Editing an antibody Fv against an RNase NYN domain

A loop glutamate marks this site on the target, an RNase NYN domain-containing protein from Actinomycetota. In the starting antibody Fv, three heavy-chain segments of contact converge on it: backbone hydrogen bonds, aromatic packing and a salt bridge. All structures and binding outcomes here come from evaluating modelled interfaces, and none is measured.

Target: MPSGHAVVDGSNIATEGRSEPSLQQLDEAVTQFIAEYDFERVTVIVDASFEHRVAKSERQAARQAIDDNEIITPPAGVIGRGDTFILQVANRANAVVLSNDSFQEFHGTHEWLFNEGRLIGGKPIPGVGWV

Starting Fv: VH: EVQLVESGGGLIQPGGSLRLSCAASGLFFDLSYMSWVRQAPGKGLEWVSVITRNGNTYYADSVKGRFTISRDNSKNTLYLQMNSLRAEDTAVYYCARQFGGLISWGQGTLVTVSS VL: DIQMTQSPSSLSASVGDRVTITCQASQDISVYLNWYQQKPGKAPKLLIYDAFILKTGVPSRFSGSGSGTDFTFTISSLQPEDIATYYCQQDNSYPYTFGQGTRLEIK

Computed backbone of the complex, before any changes:
Amino acid sequence: MPSGHAVVDGSNIATEGRSEPSLQQLDEAVTQFIAEYDFERVTVIVDASFEHRVAKSERQAARQAIDDNEIITPPAGVIGRGDTFILQVANRANAVVLSNDSFQEFHGTHEWLFNEGRLIGGKPIPGVGWV
Amino acid sequence: EVQLVESGGGLIQPGGSLRLSCAASGLFFDLSYMSWVRQAPGKGLEWVSVITRNGNTYYADSVKGRFTISRDNSKNTLYLQMNSLRAEDTAVYYCARQFGGLISWGQGTLVTVSS
Amino acid sequence: DIQMTQSPSSLSASVGDRVTITCQASQDISVYLNWYQQKPGKAPKLLIYDAFILKTGVPSRFSGSGSGTDFTFTISSLQPEDIATYYCQQDNSYPYTFGQGTRLEIK
């Protein structure tokens, strides 16, 4: 079984059902995932552009969350998209990944992701929250 | 920038009691674990206690039964009730927010236990 | 309790040197090993958590590796501002435990 650790594809989750990412949607999703699955540890990863892509009213809060290490970006020099970093962290920690991305290009390198319970998705429902 | 601010330290006689407070904030504060870590003068770091997001508490053996950690999420505040204090409890006490490691630390509050 | 043993206890090196500090756990702790830097009179700062993840804002000359029981912290090119005491800490199991620390000095 996974170690009780969730790695969140933050840009993907924040953008589900939207044209631009929402920090509020990410907060709600992470909170509900943790409550539903009772993960002890959470690592929330966003791409480098996240701070500038959220609504202007959310940019200060996004910057604060990044500065406080509540949301992290891939280190400089990571080749490709942040998906590689997300999966590397989750593989090394034997963590569950929270994302609506299928990660199909990683079948050959990260087979573990496609085992039952390792990739979990959801979506926002107005008036209810994240399911 | 989020600041952790400890208060309540001071000089106390052995056997006495003291209550430490720590004010904190953050986007995911309710998901954070909160810890106390102490450092005796000239010594290394010693973890003291943690309270989980669900209110479960854990303690170092050296303080178990004497110290009580608690949190008030509506006030974003962490507490450490220290009873039956001993000379070996003399240390700087740090409040630390745990979210993938101890990501934020206060500047510490000194507790001196001497007769 | 999980005992954490750091090596060496103290270290002198020159600016530009590669510095390596090791930490050994008495039991398997997966990747749940953190590294902290503490300068005299200051609170510790997290540098690395989960063995290899750099905290936001930490310079890329710092890195960490390992899993299980054997962990390594590396400064690729030592700088004058890196004078500090470095601690490893496991948060895999309660009680959380720190290594005894490594004092790093510059020649």
């Amino acid at each position: 079984m996974p170690s009780g650790h969730a790695v969140v594809d933050g840009s993907n989750i924040a953008t589900e059902g939207r044209s631009e990412p929402s920090l509020q949607q990410l907060d709600e999703a992470v909170t509900q995932f943790i409550a539903e699955y009772d993960f002890e540890r959470v690592t929330v990863i966003v791409d480098a552009s996240f701070e500038h892509r959220v609504a202007k009213s959310e940019r200060q809060a996004a910057r604060q969350a990044i500065d406080d290490n509540e949301i992290i970006t891939p280190p400089a020099g990571v080749i490709g998209r942040g998906d590689t970093f997300i999966l590397q962290v989750a593989n090394r920690a034997n963590a569950v990944v929270l994302s609506n991305d299928s990660f199909q290009e990683f079948h050959g390198t990260h087979e573990w992701l496609f085992n039952e319970g390792r990739l979990i998705g959801g979506k926002p429902i107005p008036g209810v929250g994240w399911v | 920038e989020v600041q952790l601010v400890e208060s309540g330290g001071g000089l106390i006689q052995p056997g006495g009691s003291l209550r430490l407070s720590c004010a904190a904030s953050g986007l995911f504060f309710d998901l954070s674990y909160m810890s106390w870590v102490r450092q005796a003068p000239g010594k290394g770091l010693e973890w003291v206690s943690v309270i989980t997001r669900n209110g479960n508490t854990y303690y170092a053996d050296s303080v178990k039964g004497r110290f009580t950690i608690s949190r008030d999420n509506s006030k974003n505040t962490l507490y450490l009730q220290m009873n039956s204090l001993r000379a070996e409890d003399t240390a700087v006490y740090y409040c630390a927010r745990q979210f993938g490691g101890l990501i934020s630390w206060g500047q510490g509050t000194l507790v001196t236990v001497s007769s | 309790d999980i005992q954490m043993t750091q090596s060496p206890s103290s270290l002198s090196a020159s600016v530009g040197d590669r510095v390596t500090i090791t930490c050994q756990a008495s039991q398997d702790i997966s990747v749940y090993l953190n590294w902290y830097q503490q300068k005299p009179g200051k609170a510790p700062k997290l540098l690395i958590y989960d063995a290899f993840i750099l905290k936001t804002g930490v310079p890329s000359r710092f890195s960490g590796s390992g899993s299980g029981t054997d962990f390594t912290f590396t400064i690729s090119s030592l700088q004058p501002e890196d004078i500090a005491t470095y601690y490893c800490q496991q948060d895999n199991s309660y009680p959380y435990t720190f290594g005894q620390g490594t004092r790093l000095e510059i020649k």

Numbering is sequential along each chain. Binder residues are marked heavy or light, and the partners they touch belong to the target. The glutamate is E70. Each round edits the parent, the best design so far.

1. Heavy L27V/F99A and light V31N/T56A. Heavy L27 hydrogen-bonds to E70 through its backbone, and heavy F99 rests on V42 and E70. Light V31 lies against R92 and A93, while light T56 hydrogen-bonds to I66 and N69. The prediction is a large regression from the parent, which stays. Light A56 keeps only packing on I66, heavy A99 trades its packing for a backbone bond to N69, and the other two new residues merely graze the target. Thinning several contacts at once probably explains the drop.

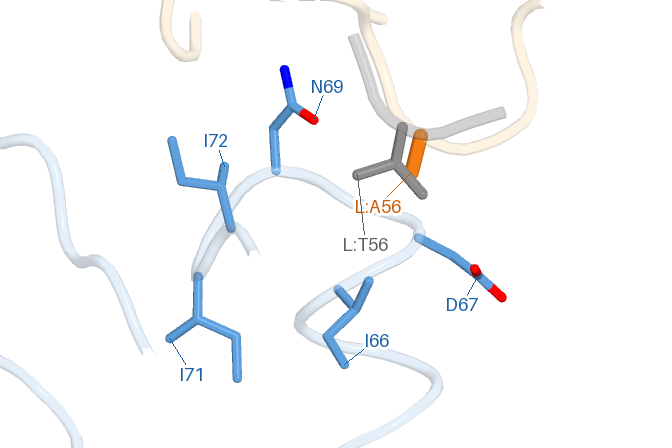
Light T56A near target I66, D67 and N69, with the old side chain gray, the new one orange and target residues blue. Each close-up shows one of several predicted models, with close polar atoms joined by dashes; the discussion ignores those that don't recur across predictions.

2. Heavy F28W/F29Y/Y33R/N54D. Heavy F28 sits against D27, V30 and E70, and heavy F29 brushes E70. Heavy Y33 leans on E40, and heavy N54 hydrogen-bonds to D38. The binder is predicted to be about on par with the parent, which is kept. The pose shifts, and heavy W28 adds a hydrogen bond to D27 and packing on V44 and I71. Heavy R33 bonds to the E40 backbone, but heavy D54 puts negative charge beside D38, and light-chain contacts with N69 and A93 go. Gains and losses may cancel.

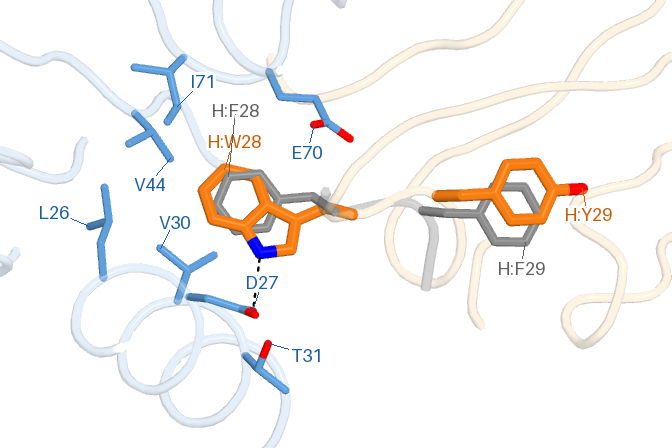
Heavy F28W/F29Y with target D27, V30, V44, E70 and I71.

3. Heavy R53P and light V31F/Y32L/Y94W. Heavy R53 lies on I34 and bonds to the backbone of F39 and E40. Light V31 meets R92 and A93, light Y32 hydrogen-bonds to H5 and the A93 backbone, and light Y94 skims E40. Modelling suggests much poorer binding, so the parent stands. No reliable pose emerges, leaving no contacts to explain the result. Proline and leucine cannot make the side-chain hydrogen bonds of the residues they replace, which may contribute.

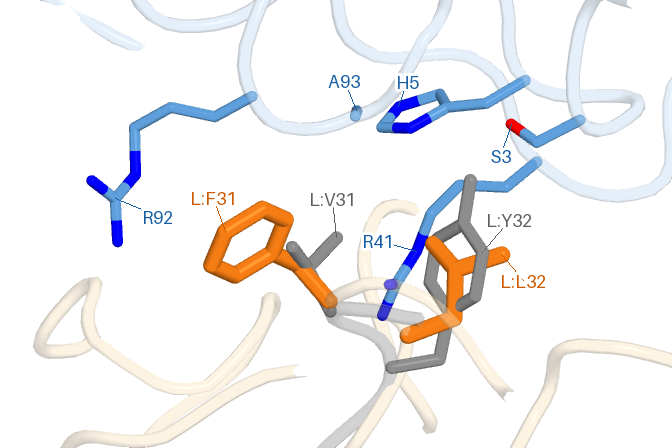
Light Y32L/V31F with target S3, H5, R41, R92 and A93.

4. Heavy L27M and light Y49R/L54S/K55A. Heavy L27 has its backbone bond to E70. The three light residues gather at N69: framework Y49 hydrogen-bonds to it, K55 presses against it and L54 brushes it. With these edits, affinity is expected to rise, and this design becomes the parent. Heavy M27 keeps the E70 bond and reaches L23, D27 and I71. Light R49 bonds to T43 and the N69 backbone and lies on I72, while light S54 and A55 touch little. The two long, flexible side chains plausibly cover more surface, though neither is tested alone.

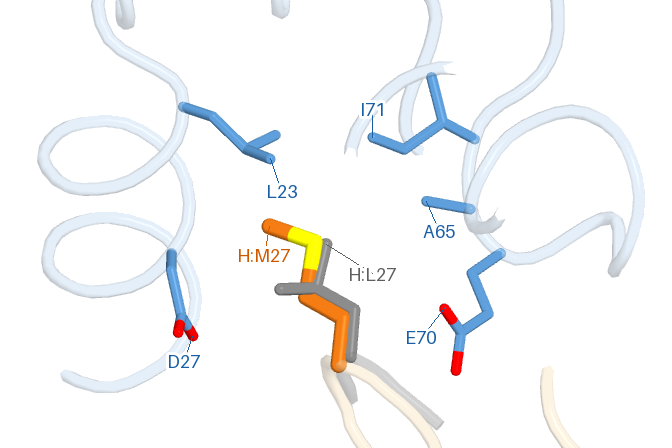
Heavy L27M with target L23, D27, A65, E70 and I71.

5. Heavy Y33N/F99T/I103P and light D91H. Heavy Y33 now only skims E40. In CDR-H3, heavy F99 covers V42 and E70, and heavy I103 rests on N69. Light D91 forms a salt bridge with R41. The computed outcome is a large loss of binding, and the parent is retained. Heavy T99 hardly reaches the target, heavy P103 moves onto D68, and heavy M27 loses its E70 bond. Light H91 still hydrogen-bonds to R41 but lacks the opposing charge. The missing ring and salt bridge are both likely costs.

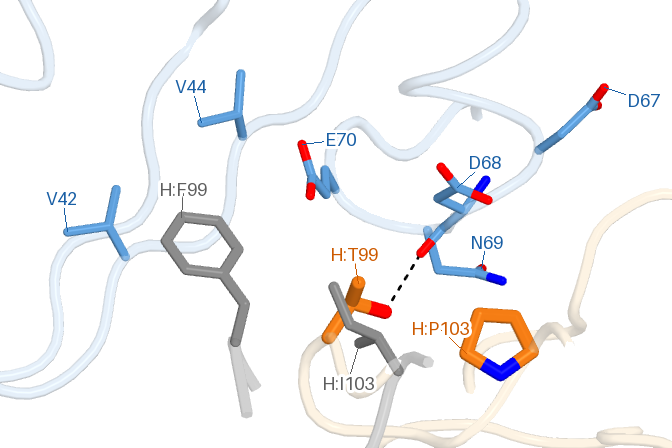
Heavy F99T/I103P with target V42, D68, N69 and E70.

6. Heavy F28G/Q98L/I103W and light V31D. Heavy F28 spans D27, V30, V44 and E70, heavy Q98 has no stable partner, and heavy I103 meets N69. Light V31 lies against R92 and A93. This is a predicted regression, and the parent stays. None of the three new heavy residues holds a contact, and heavy M27 comes away from L23, E70 and I71. Light D31 gains a salt bridge to R92, apparently too little to offset the loosening of CDR-H1.

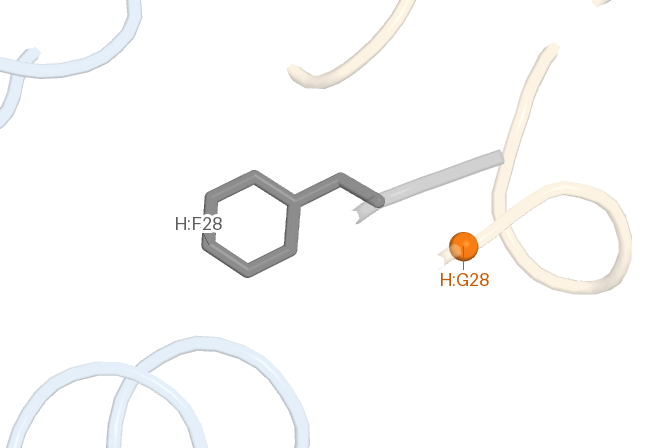
Heavy F28G, with the old binder laid onto the new pose and no target residue near enough to draw.

7. Light Y32F/R49S/D91S/N92M. Light Y32 hydrogen-bonds to S3, H5 and the A93 backbone, and light R49 engages T43, N69 and I72. Light D91 pairs with R41, which light N92 only grazes. The binder is predicted to be far looser than the parent, which remains. Without a hydroxyl, light F32 keeps only packing on R41. Light S49 falls out of contact, and light S91 offers R41 hydrogen bonds but no charge. Much of the light chain's polar network is gone, the probable cause.

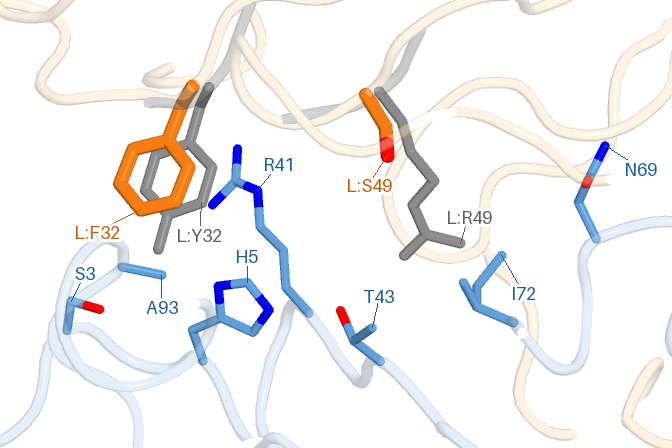
Light Y32F/R49S with target S3, H5, R41, T43, N69, I72 and A93.

8. Heavy M27N/Y33N and light S30N/F52Y. Heavy M27 lies across L23, D27 and I71 and bonds to E70, while heavy Y33 skims E40. Light S30 brushes R92, and light F52 rests on V89 and R92. Modelling suggests better binding, and this design is the new parent. Light N30 bonds to the A93 backbone, and light Y52 keeps R92. Heavy N27 and N33 touch almost nothing, but CDR-H1 resettles: heavy F28 takes up L23 and A65, and heavy F29 now lies on V30, V44, E70 and I71. The gain may come from seating both rings, the new hydrogen bond, or both.

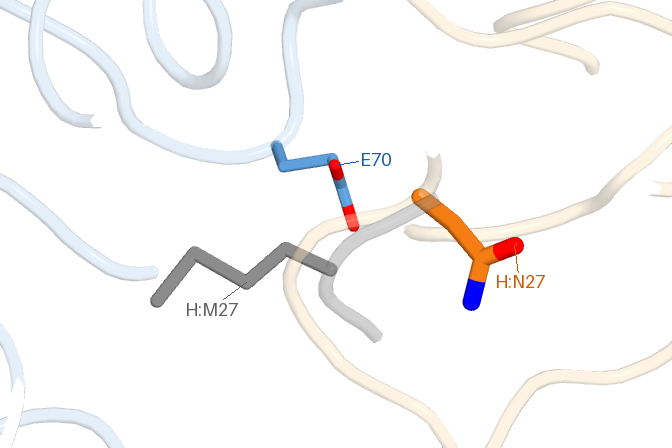
Heavy M27N beside target E70, with the old binder laid onto the new pose.

9. Heavy N54D/R97A and light N30R/D50E. Heavy N54 hydrogen-bonds to D38, and heavy R97 forms the salt bridge with E70. Light N30 bonds to the A93 backbone, and light D50 lies loosely by H5 and T43. Affinity is expected to fall sharply, so the parent is kept. Light E50 gains a bond to T43, but light R30 gives up A93, heavy A97 touches nothing and heavy D54 faces the like-charged D38. Since N54D also appears in the neutral round 2, the lost E70 salt bridge is the stronger suspect.

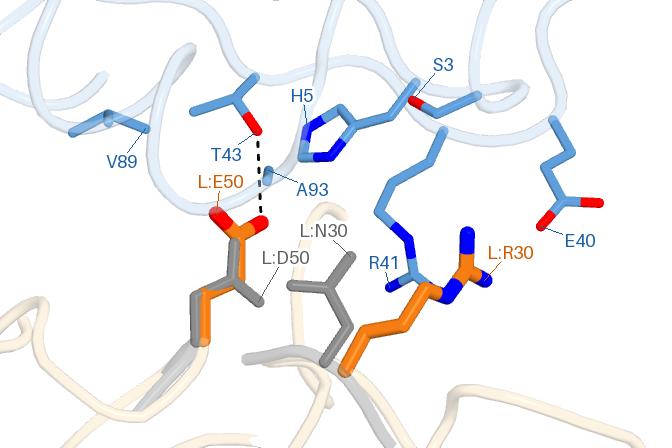
Light D50E/N30R with target S3, H5, T43 and A93.

10. Heavy I103N and light D50S/I53H/A55Y. Heavy I103 rests on N69, and light I53 on I72 and V89. Light D50 is just within reach of H5 and T43, as light A55 is of N69. The computed outcome is a large loss of binding, and the parent stands. The complex has no dependable pose, so contacts give no explanation. Swapping two packed isoleucines for polar residues is one possible cause.

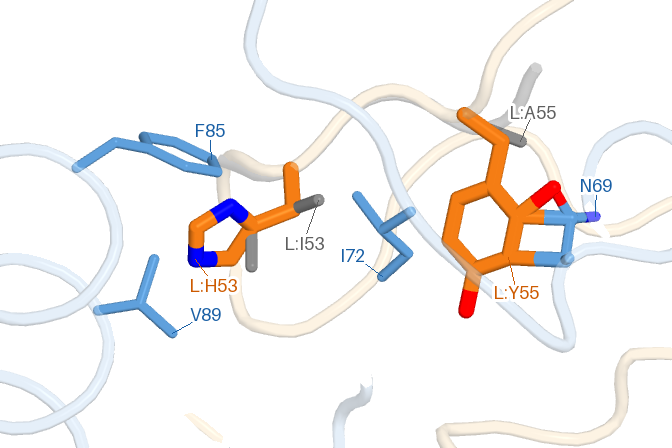
Light I53H/A55Y with target N69, I72, F85 and V89.

11. Heavy F28L and light Y32F/Y52S/D91L. Heavy F28 fits against L23, D27, A65 and I71. Light Y32 hydrogen-bonds to S3 and H5, light Y52 leans on R92, and light D91 pairs with R41. The prediction is a large regression, leaving the parent in place. Heavy L28 keeps all the ring's partners, and light S52 hydrogen-bonds to R92. However, light F32 loses its hydrogen bonds and light L91 the salt bridge. As in round 7, packing seems a poor substitute for these polar contacts.

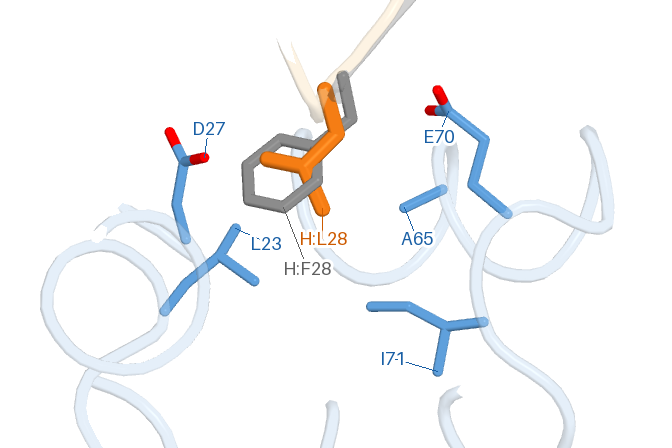
Heavy F28L with target L23, D27, A65, E70 and I71.

12. Heavy N27L and light N30S/R49Y/A55K, all returns to starting residues. Heavy N27 grazes E70, light N30 bonds to the A93 backbone, light R49 lies on I72 and light A55 brushes N69. The binder is predicted to be much looser than the parent, which stays. Heavy L27 regains its E70 bond, and light Y49 and K55 return to N69. Yet light S30 misses A93, heavy F28 leaves L23 and A65, and heavy F29 leaves V30. A leucine at heavy 27 may hinder the seating of the two rings, though the other reversions could matter as much.

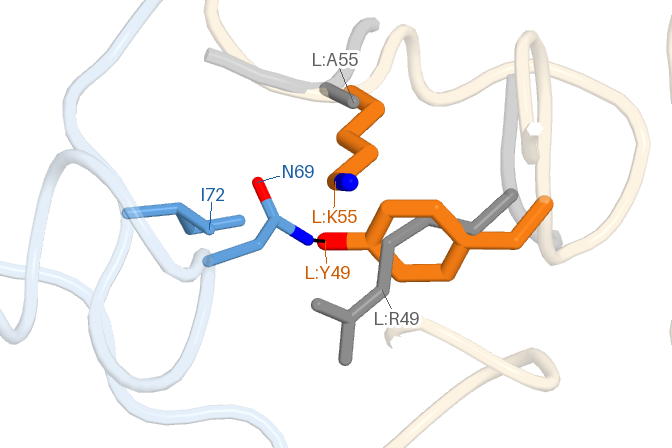
Light R49Y/A55K with target N69 and I72.

13. Heavy F28I/N54H and light V31D/D91Q. Heavy F28 contacts L23, D27, A65 and I71, and heavy N54 bonds to D38. Light V31 meets R92 and A93, and light D91 pairs with R41. Modelling suggests far poorer binding, and the parent is retained. Heavy I28 packs only against A65, and heavy H54 scarcely reaches D38. Light Q91 keeps just a backbone bond to R41. Light D31 again bridges to R92, which apparently cannot make up for these losses.

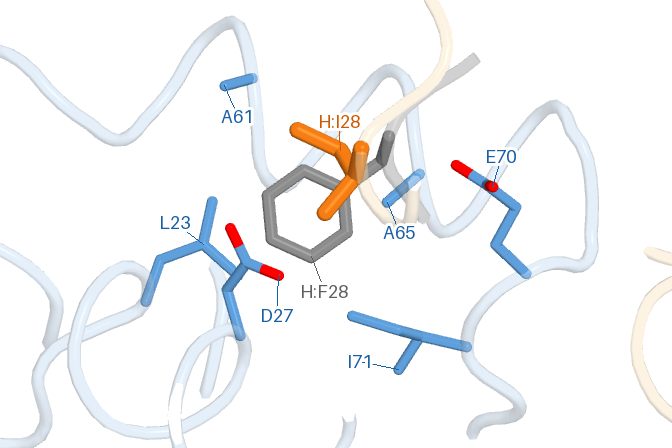
Heavy F28I with target L23, D27, A65, E70 and I71.

14. Heavy F29L/N54F and light Y32H/D91I. Heavy F29 covers V30, V44, E70 and I71, and heavy N54 bonds to D38. Light Y32 bonds to S3 and H5, and light D91 pairs with R41. Affinity is expected to fall, so the parent remains. Heavy L29 reaches only D27 and V30, and light I91 lies against R41 without a salt bridge. Heavy F54 gains packing on I34, A35 and D38, and light H32 bonds to H5 and R41, which may soften the loss.

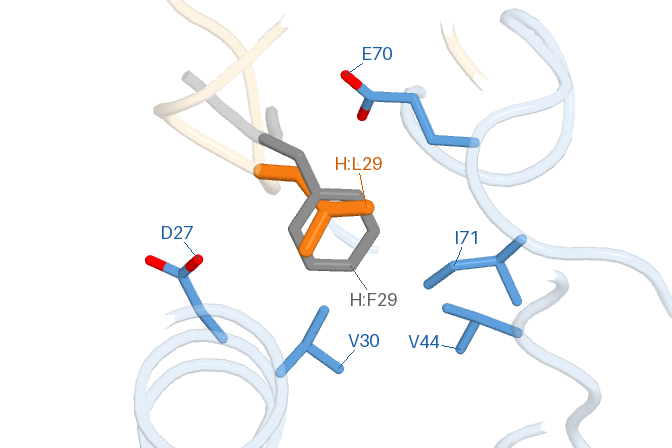
Heavy F29L with target D27, V30, V44, E70 and I71.

15. Heavy R97N/I103V and light N30Y/Y52L. Heavy R97 pairs with E70, and heavy I103 rests on N69. Light N30 bonds to the A93 backbone, and light Y52 leans on R92. The computed outcome is a large loss of binding, and the parent stands. Heavy V103 and light L52 keep their partners, but heavy N97 hardly reaches E70 and light Y30 has no lasting contact. The same salt bridge and hydrogen bond go in round 9, so one or both probably matter.

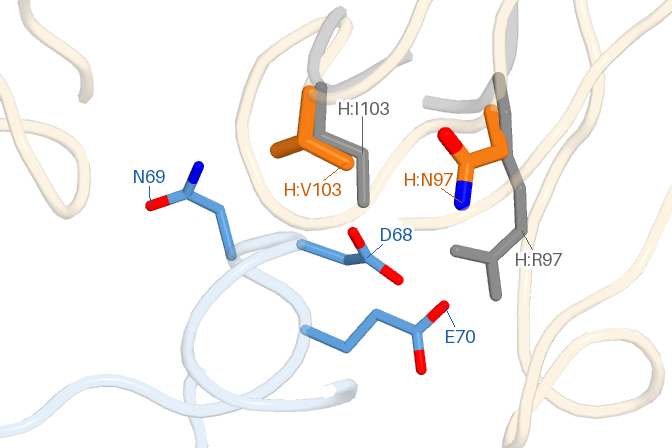
Heavy I103V/R97N with target D68, N69 and E70.

The best design is that of round 8, predicted to bind far better than the start. It carries heavy L27N/Y33N and light S30N/Y49R/F52Y/L54S/K55A, and its modelled interface is confident.

Final Fv: VH: EVQLVESGGGLIQPGGSLRLSCAASGNFFDLSNMSWVRQAPGKGLEWVSVITRNGNTYYADSVKGRFTISRDNSKNTLYLQMNSLRAEDTAVYYCARQFGGLISWGQGTLVTVSS VL: DIQMTQSPSSLSASVGDRVTITCQASQDINVYLNWYQQKPGKAPKLLIRDAYISATGVPSRFSGSGSGTDFTFTISSLQPEDIATYYCQQDNSYPYTFGQGTRLEIK

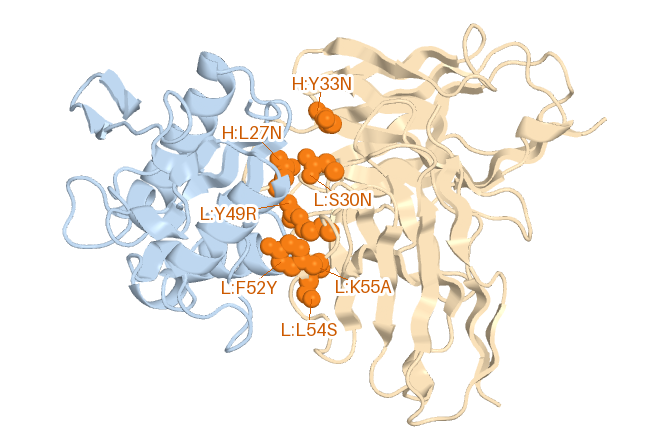
The final complex, with the target pale blue, the binder pale orange and side chains that differ from the start as orange spheres.

Because edits come in groups, preferences at single positions are inferences. The predictions favor two salt bridges: heavy R97 to target E70 and light D91 to target R41. Every design that replaces either binder residue fares worse. They favor aromatic rings at heavy 28 and 29, covering the target patch of L23, V30, V44, A65 and I71, and another at heavy 99 against E70.

Around these, the predictions favor polar side chains that reach their partners: light Y32 to S3 and H5, light N30 to the A93 backbone, light T56 to I66 and N69, and heavy R53 to the F39 backbone. Light R49 and I53 suit the surface at I72, and heavy I103 suits N69. Avoid shrinking the heavy-chain rings, removing the light Y32 hydroxyl, or giving up either salt bridge in exchange for one to target R92.